Fitting a nanobody to a KaiB domain

This site on a bacterial KaiB domain-containing protein poses a mixed chemical problem. A helix lies beside a beta strand, with greasy side chains between them and charged ones all around. A binder has to displace water from this surface without leaving polar groups buried and unpaired.

The target sequence is: MENVESYEPVQALASNDHWEFKLYVAGHTDRSIKAFENLKKVCEEYLREQYNIEVIDLLENPQIAKQDQIIALPTLVRKLPTPFKKIIGDLSNKEKILVGLEIHKVYTNQGGDQL

The starting nanobody is: QVQLQESGGGLVQAGGSLRLSCTTSGFTSLFAIMSWFRQAPGEEREFVGAIELVSGSIDYADSVKGRFTISRDNAKNTFYLQMNSLKTEDTAVYYCARSNTYLVNRPADVWGQGTQVTVSS

The predicted pose of the binder on its target:
């Protein structure tokens, strides 16, 4: 069995609006945990089944910081939809996340739910 | 480099129990997801269960709910699969796996070598 050993293959990546995030951290700090939890909460609430989060721990792969030009931690990068968006910090302000990642646009078009 | 090693497999009679261990060597981020998979001869690899290390959240395949339990010991970099009420259809090679990706499909990027579990009637 090839590339589908984990769960469902590529379905969410190929078929609908798909959001792709990279979250850069360095180890298990309070700020990194907050950033991850806040990001996941937003994704589950607003992007359910339409997102992917890759967590890049720079303690495991320190050279990635220079390659990806990461100068502060934690840092969130939205890769999809393009263009890339970058947010630094623990992502504690939900409204700033929604506006900065433009998740607000999707919900605004559907009749102005909580945003 | 992260490496995973399973242990604890063996031969057991139906109705019996086994505990599998997966020990990590090298650095593993606490943002990882650790999973168990199994593969019987001639069949596709099947998801058994997973634990999200940051939150402690655990998910199981329906075929093993109530019989299998995932737990961990962070001090020993080990996570476990306790298998109770074993059935002959649980016979398989069991694999430990790691993923750093949180998506609908959670592709593993590191796999262990596997440990054989054989359940006899």

All structures and outcomes here come from computation, not experiment. Numbering runs sequentially along each chain and follows no antibody scheme. Replacements are always in the nanobody, and each candidate is compared with the parent sequence, the best design up to that point.

For the N100->K, N105->P candidate, predicted affinity holds steady. In CDR3, position 100 hydrogen-bonds to target V55 from backbone to backbone, which lysine does just as asparagine does. Position 105 has no lasting contact either way. The parent sequence stays.

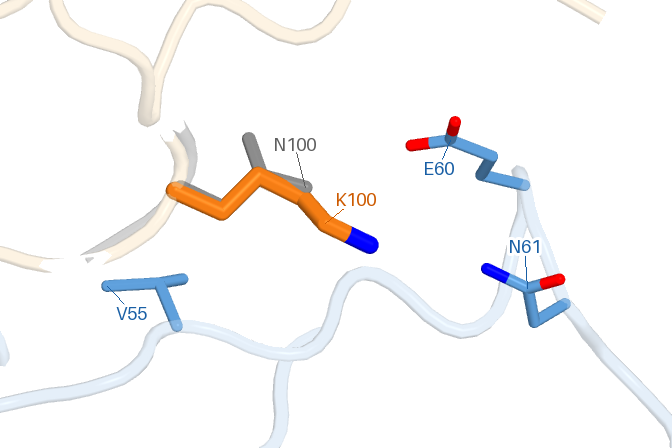
N100->K beside target V55, E60 and N61, with the old side chain in gray, the new one in orange and target residues in blue. These views use one predicted model apiece and draw its polar contacts as dashes; only those that persist from model to model count as bonds in the text.

The R98->Q, T101->V candidate looks like a worse binder than the parent sequence in the model. In the parent's CDR3, R98 forms a salt bridge with target E60, while T101 only grazes the target strand. Glutamine lacks the charge for that bridge, a plausible cost, but the candidate cannot be placed reliably on the target.

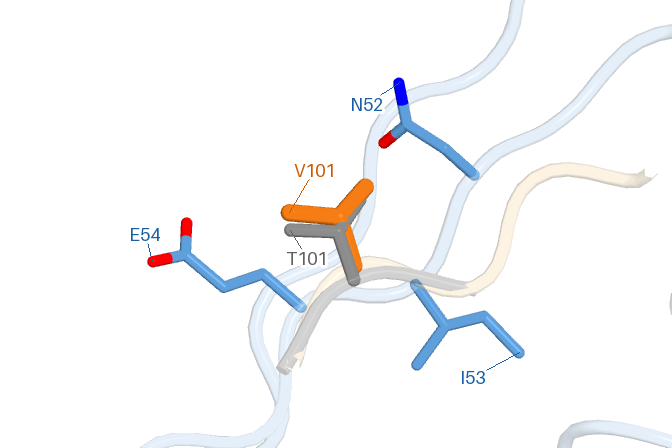
T101->V beside target N52, I53 and E54.

When F31->T and S35->K are modeled, the complex is strongly destabilized. F31 in CDR1 nestles among target V25, S32, I33, F36 and V55, whereas binder S35 has no regular partner. No dependable structure emerges, but threonine is probably too small and polar to fill the ring's place.

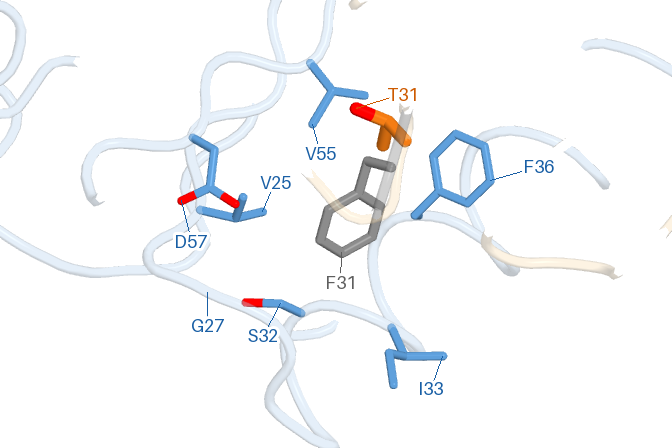
F31->T overlaid on the parent's pose, among target V25, I33, F36 and V55.

For Y102->L with N105->P, computed affinity is about the same, and neither is kept. Like tyrosine, leucine lies against target F36 and makes the backbone bond to target I53, though it trades target V55 for packing against K40 and I53. An aromatic ring seems dispensable here. Position 105 remains uninvolved.

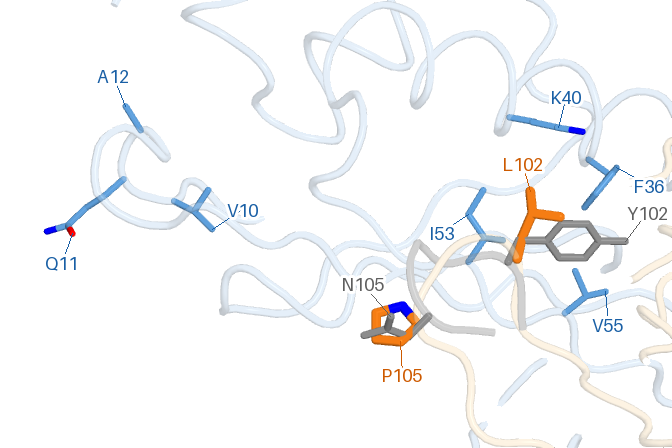
Y102->L and N105->P, with target F36, K40, I53 and V55.

The S29->A, L30->Y candidate is predicted to be a worse binder than its parent. In CDR1, S29 hydrogen-bonds to target D57 and L30 leans on target H28. Alanine removes the bonding hydroxyl and tyrosine adds bulk. With the new binding geometry uncertain, either could be responsible.

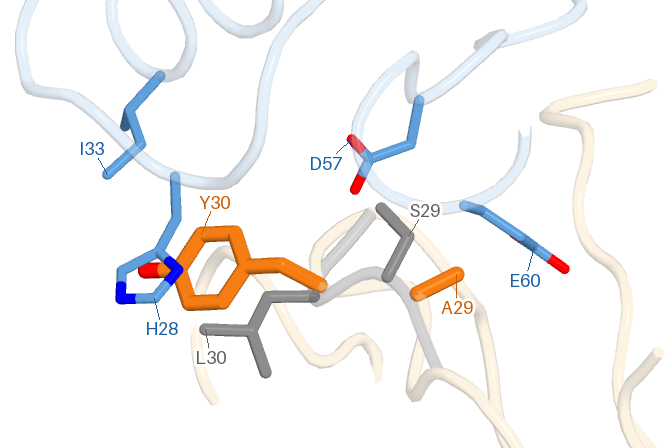
S29->A and L30->Y near target H28 and D57.

Modeling F31->Q alone destabilizes the complex severely and leaves its arrangement unclear. This time the loss belongs to position 31. A polar amide is presumably a poor substitute for a ring seated among target V25, I33, F36 and V55, whose side chains offer no hydrogen bonds.

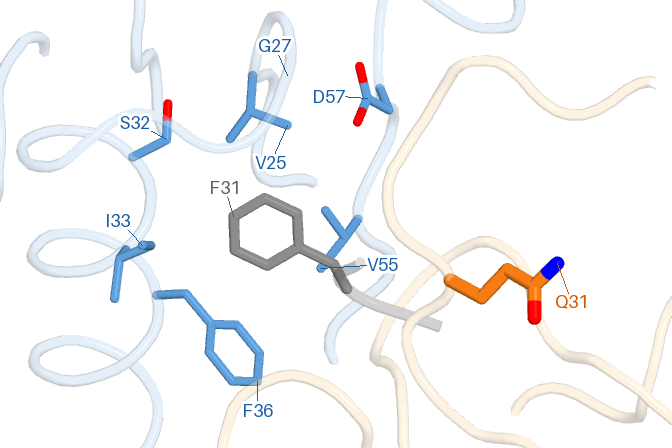
F31->Q overlaid on the parent's pose, among target V25, I33, F36 and V55.

For R98->N, predicted affinity declines. Arginine reaches target E60 with a long, positive side chain, and asparagine is short and neutral. The new contacts are unresolved, but losing that salt bridge is the simplest explanation.

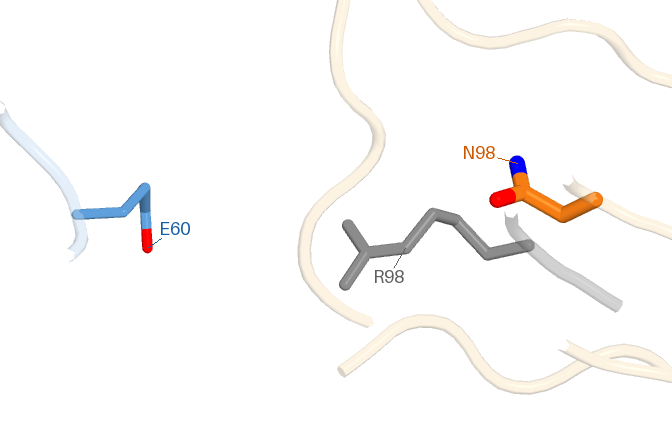
R98->N beside target E60.

The F31->P, E52->L candidate looks like a far worse binder in the model, with no reliable placement. Proline takes the aromatic ring out of its hydrophobic seat, and leucine cannot make the salt bridge from E52 in CDR2 to target K40. Position 31 could account for the whole drop, so the worth of that bridge stays open.

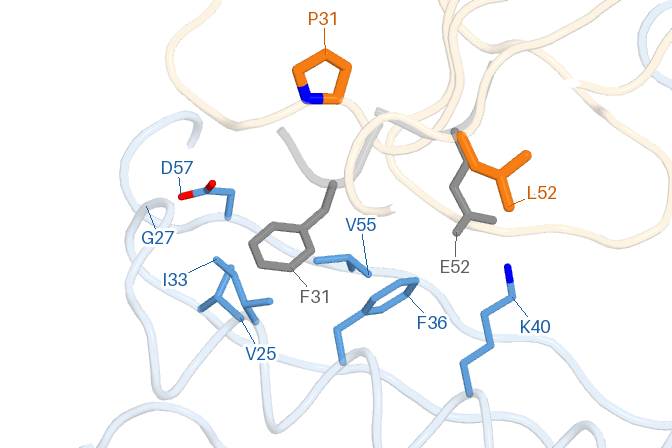
F31->P and E52->L overlaid on the parent's pose, with target I33, F36, K40 and V55.

When T101->Y is modeled, the complex is destabilized. Threonine only brushes target N52, I53 and E54, and the tyrosine version has no trustworthy structure, so the contacts do not explain the drop. The starting nanobody is still the parent sequence.

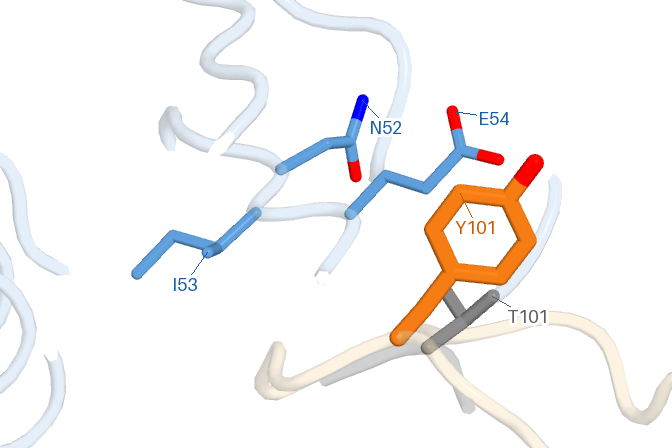
T101->Y beside target N52, I53 and E54.

For V54->L with N100->R, predicted affinity improves, and both are carried forward. In CDR2, leucine covers target I33 and F36 as valine does, with a longer side chain. R100 keeps the backbone bond to target V55 and adds a salt bridge to target E54, while its neighbor T101 settles against target N52. The new charge pair is an appealing explanation, but fuller packing by the leucine may contribute too.

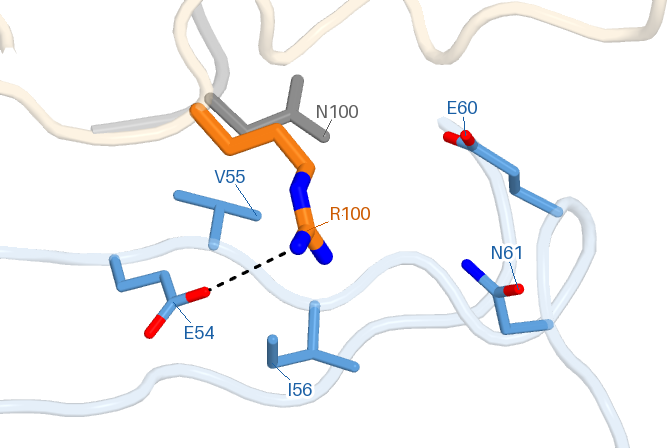
N100->R beside target E54, V55 and E60.

The S29->N, L103->Y candidate is predicted to be a better binder and becomes the parent sequence. N29 stays against target D57, though without serine's hydrogen bond. In CDR3, L103 rests on target Y51 and N52, whereas tyrosine lies against target Y51 and K40 and hydrogen-bonds to the lysine. A ring with a polar tip may suit this partly charged patch, though the two replacements are not tested apart.

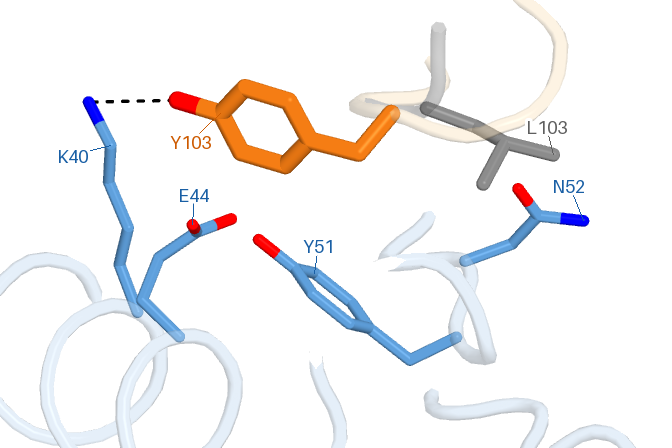
L103->Y among target K40, Y51 and N52.

With L54->I and R100->K, the modeled complex is greatly destabilized. Isoleucine still touches target I33 and F36, but lysine holds no steady contact, losing both the salt bridge to target E54 and the backbone bond to target V55. A new backbone hydrogen bond between binder T28 and target H28 does not make up for it. The contacts point to position 100, where arginine's longer reach and forked tip may matter beyond its charge.

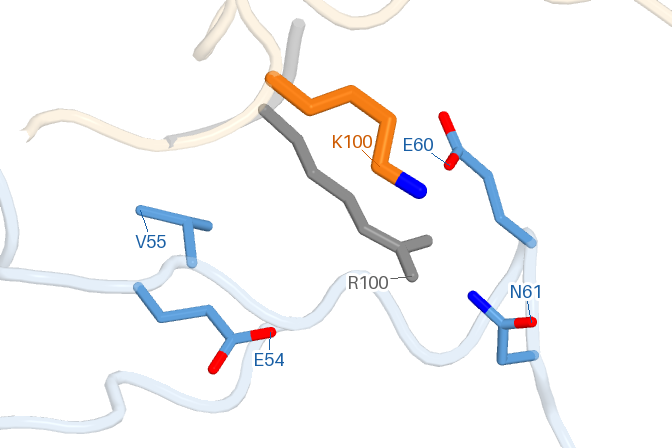
R100->K beside target E54, V55 and E60.

For Y103->L with V104->W, computed affinity falls sharply. Leucine gives up tyrosine's hold on target K40 and Y51 and touches only target N52. V104 spans target E49, Q50 and Y51, but the bulkier tryptophan keeps only E49. Binder T101 also leaves target N52, suggesting that this stretch of CDR3 fits less snugly as a whole.

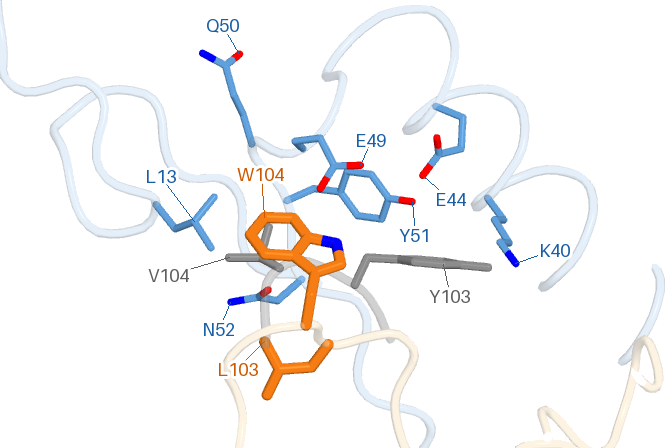
Y103->L and V104->W with target K40, E49, Y51 and N52.

The L30->Y, Y102->K candidate looks like a weaker binder in the prediction. Position 30 meets target H28 either way. K102 preserves the backbone bond to target I53, but leaves target F36 and sits against target K40, while binder V104 loses target E49. Exchanging hydrophobic packing for two adjacent positive charges is a likely cost, although Y30 may share the blame.

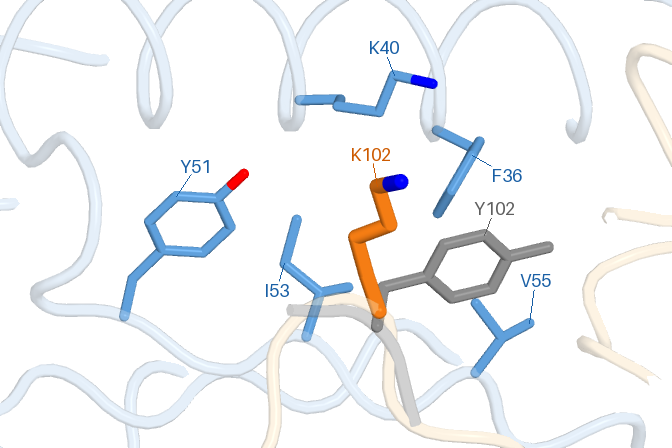
Y102->K near target F36, K40 and I53.

When Y102->I and V104->N are modeled, the complex is much less stable. Isoleucine retains the contact with target F36 and the backbone bond to target I53. Asparagine, however, drops valine's packing along target E49, Q50 and Y51 and merely skims target N52. The nanobody shifts, and its F27 loses target E60, so the damage is hard to assign to one residue.

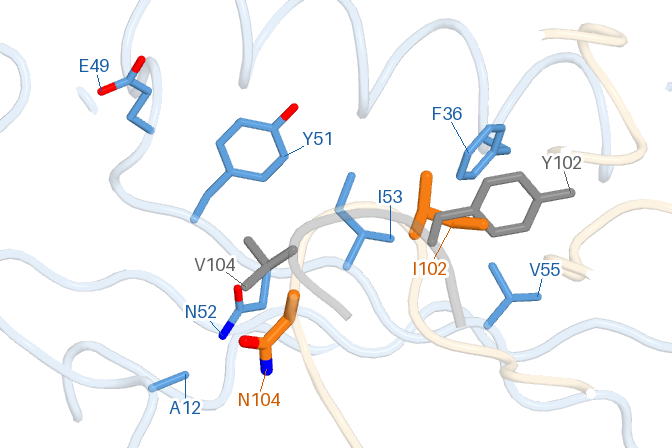
Y102->I and V104->N with target F36, E49, Y51, N52 and I53.

For V104->S alone, predicted affinity declines. Serine touches target N52 and hydrogen-bonds to it, but abandons target E49, Q50 and Y51. The new polar contact is apparently worth less than the surface valine covers.

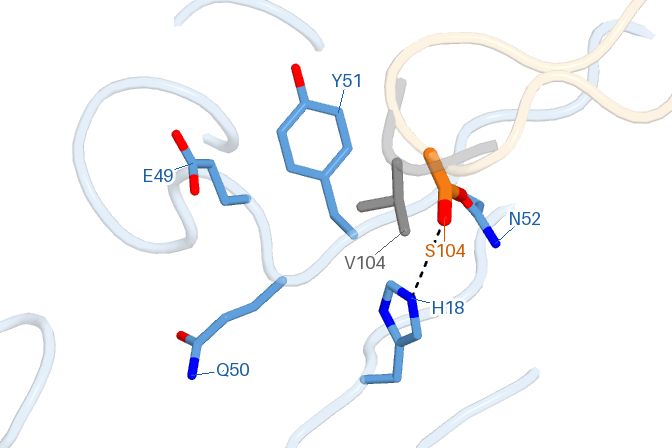
V104->S beside target E49, Q50, Y51 and N52.

The Y102->F candidate looks like a better binder in the model and is the new parent sequence. Without its hydroxyl, the ring keeps target F36 and also reaches target V55, and the backbone bond to target I53 survives. Binder Y103 now meets target F36 as well. A wholly nonpolar ring seems to settle more easily into this hydrophobic patch, at least with tyrosine next door.

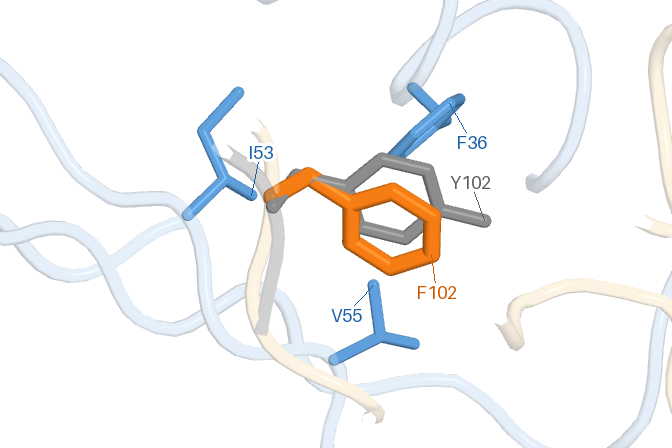
Y102->F among target F36, I53 and V55.

Modeling L54->V with F102->I destabilizes the complex badly, and no dependable arrangement emerges. In the parent, both residues press on target F36, with L54 also on target I33 and F102 on target V55. Two smaller, beta-branched side chains may leave that shared patch poorly covered.

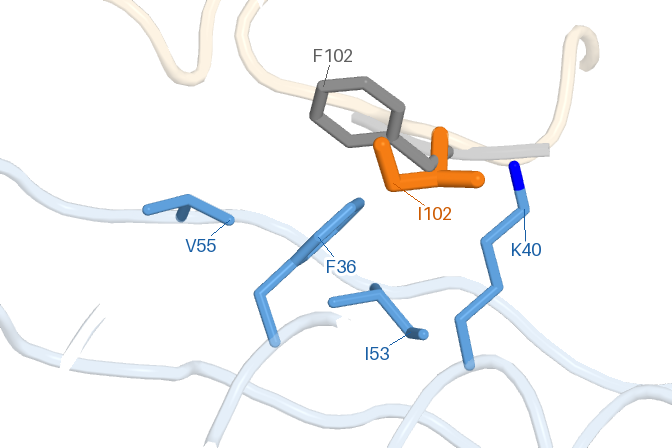
F102->I near target F36, K40, I53 and V55.

For F102->Y with Y103->G, predicted affinity improves, and both are kept. Y102 loses target V55, retains target F36 and the I53 bond, and adds a backbone hydrogen bond with target N52. Glycine gives up a whole ring's packing on target F36, K40 and Y51, but new bonds appear elsewhere. Binder V104 pairs backbone to backbone with target Y51, binder N105 hydrogen-bonds to target N52, and binder E52 regains its salt bridge to target K40. Some packing goes too: binder F27 with target E60, N29 with target G27, and V104 with target Y51. Glycine's flexibility may let CDR3 lie more closely along the target strand. Since F102->Y alone would only restore the previous parent, the gain appears to depend on the glycine.

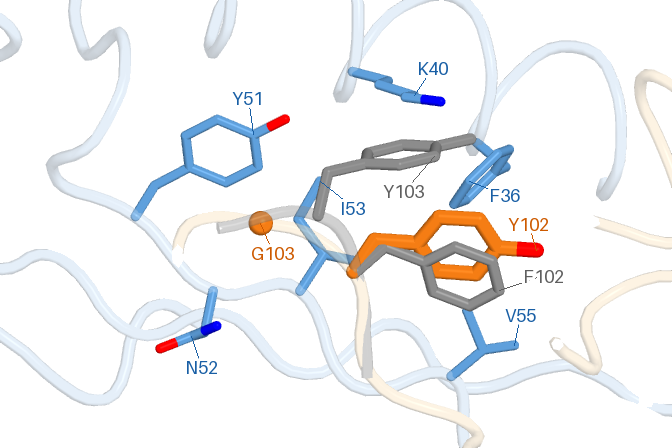
F102->Y and Y103->G with target F36, K40, Y51, N52 and I53.

That candidate is the best overall. It differs from the start by S29->N, V54->L, N100->R and L103->G, has a confidently modeled interface, and is predicted to bind far better than the starting nanobody.

Its sequence is: QVQLQESGGGLVQAGGSLRLSCTTSGFTNLFAIMSWFRQAPGEEREFVGAIELLSGSIDYADSVKGRFTISRDNAKNTFYLQMNSLKTEDTAVYYCARSRTYGVNRPADVWGQGTQVTVSS

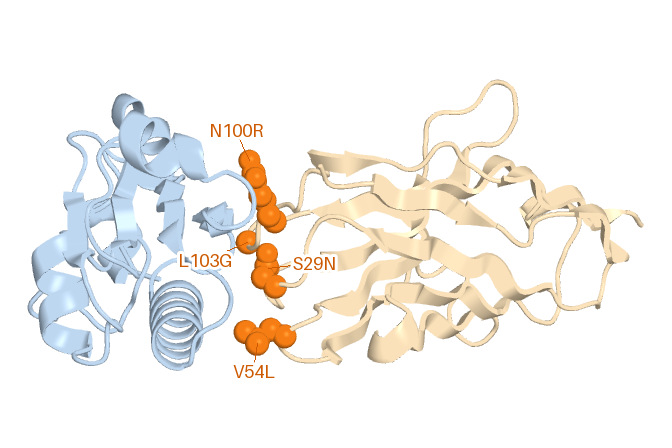
The whole final complex, with the target in pale blue, the nanobody in pale orange and the side chains that differ from the start as orange spheres.

What the predictions favor against this target begins with a hydrophobic center. Binder position 31 needs its phenylalanine among target V25, I33, F36 and V55, as every candidate without it fares far worse. Leucine at 54 and a sizable, mostly nonpolar residue at 102 complete the cover over target F36. At the acidic rim, the models favor arginines at 98 and 100 for target E60 and E54, while binder N29 meets target D57 and binder E52 pairs with target K40.

The predictions also favor a CDR3 that runs along the target strand, with backbone bonds from binder 100, 102 and 104 to target V55, I53 and Y51. Threonine suits 101, valine suits 104, and glycine at 103 can be worth more than a well-packed ring. They argue against a small or polar residue at 31, a neutral amide at 98, tyrosine at 101 and serine at 104. More tentatively, because these come only in paired replacements, they warn against isoleucine at 102, a positive charge beside target K40, and treating lysine as a stand-in for arginine at 100.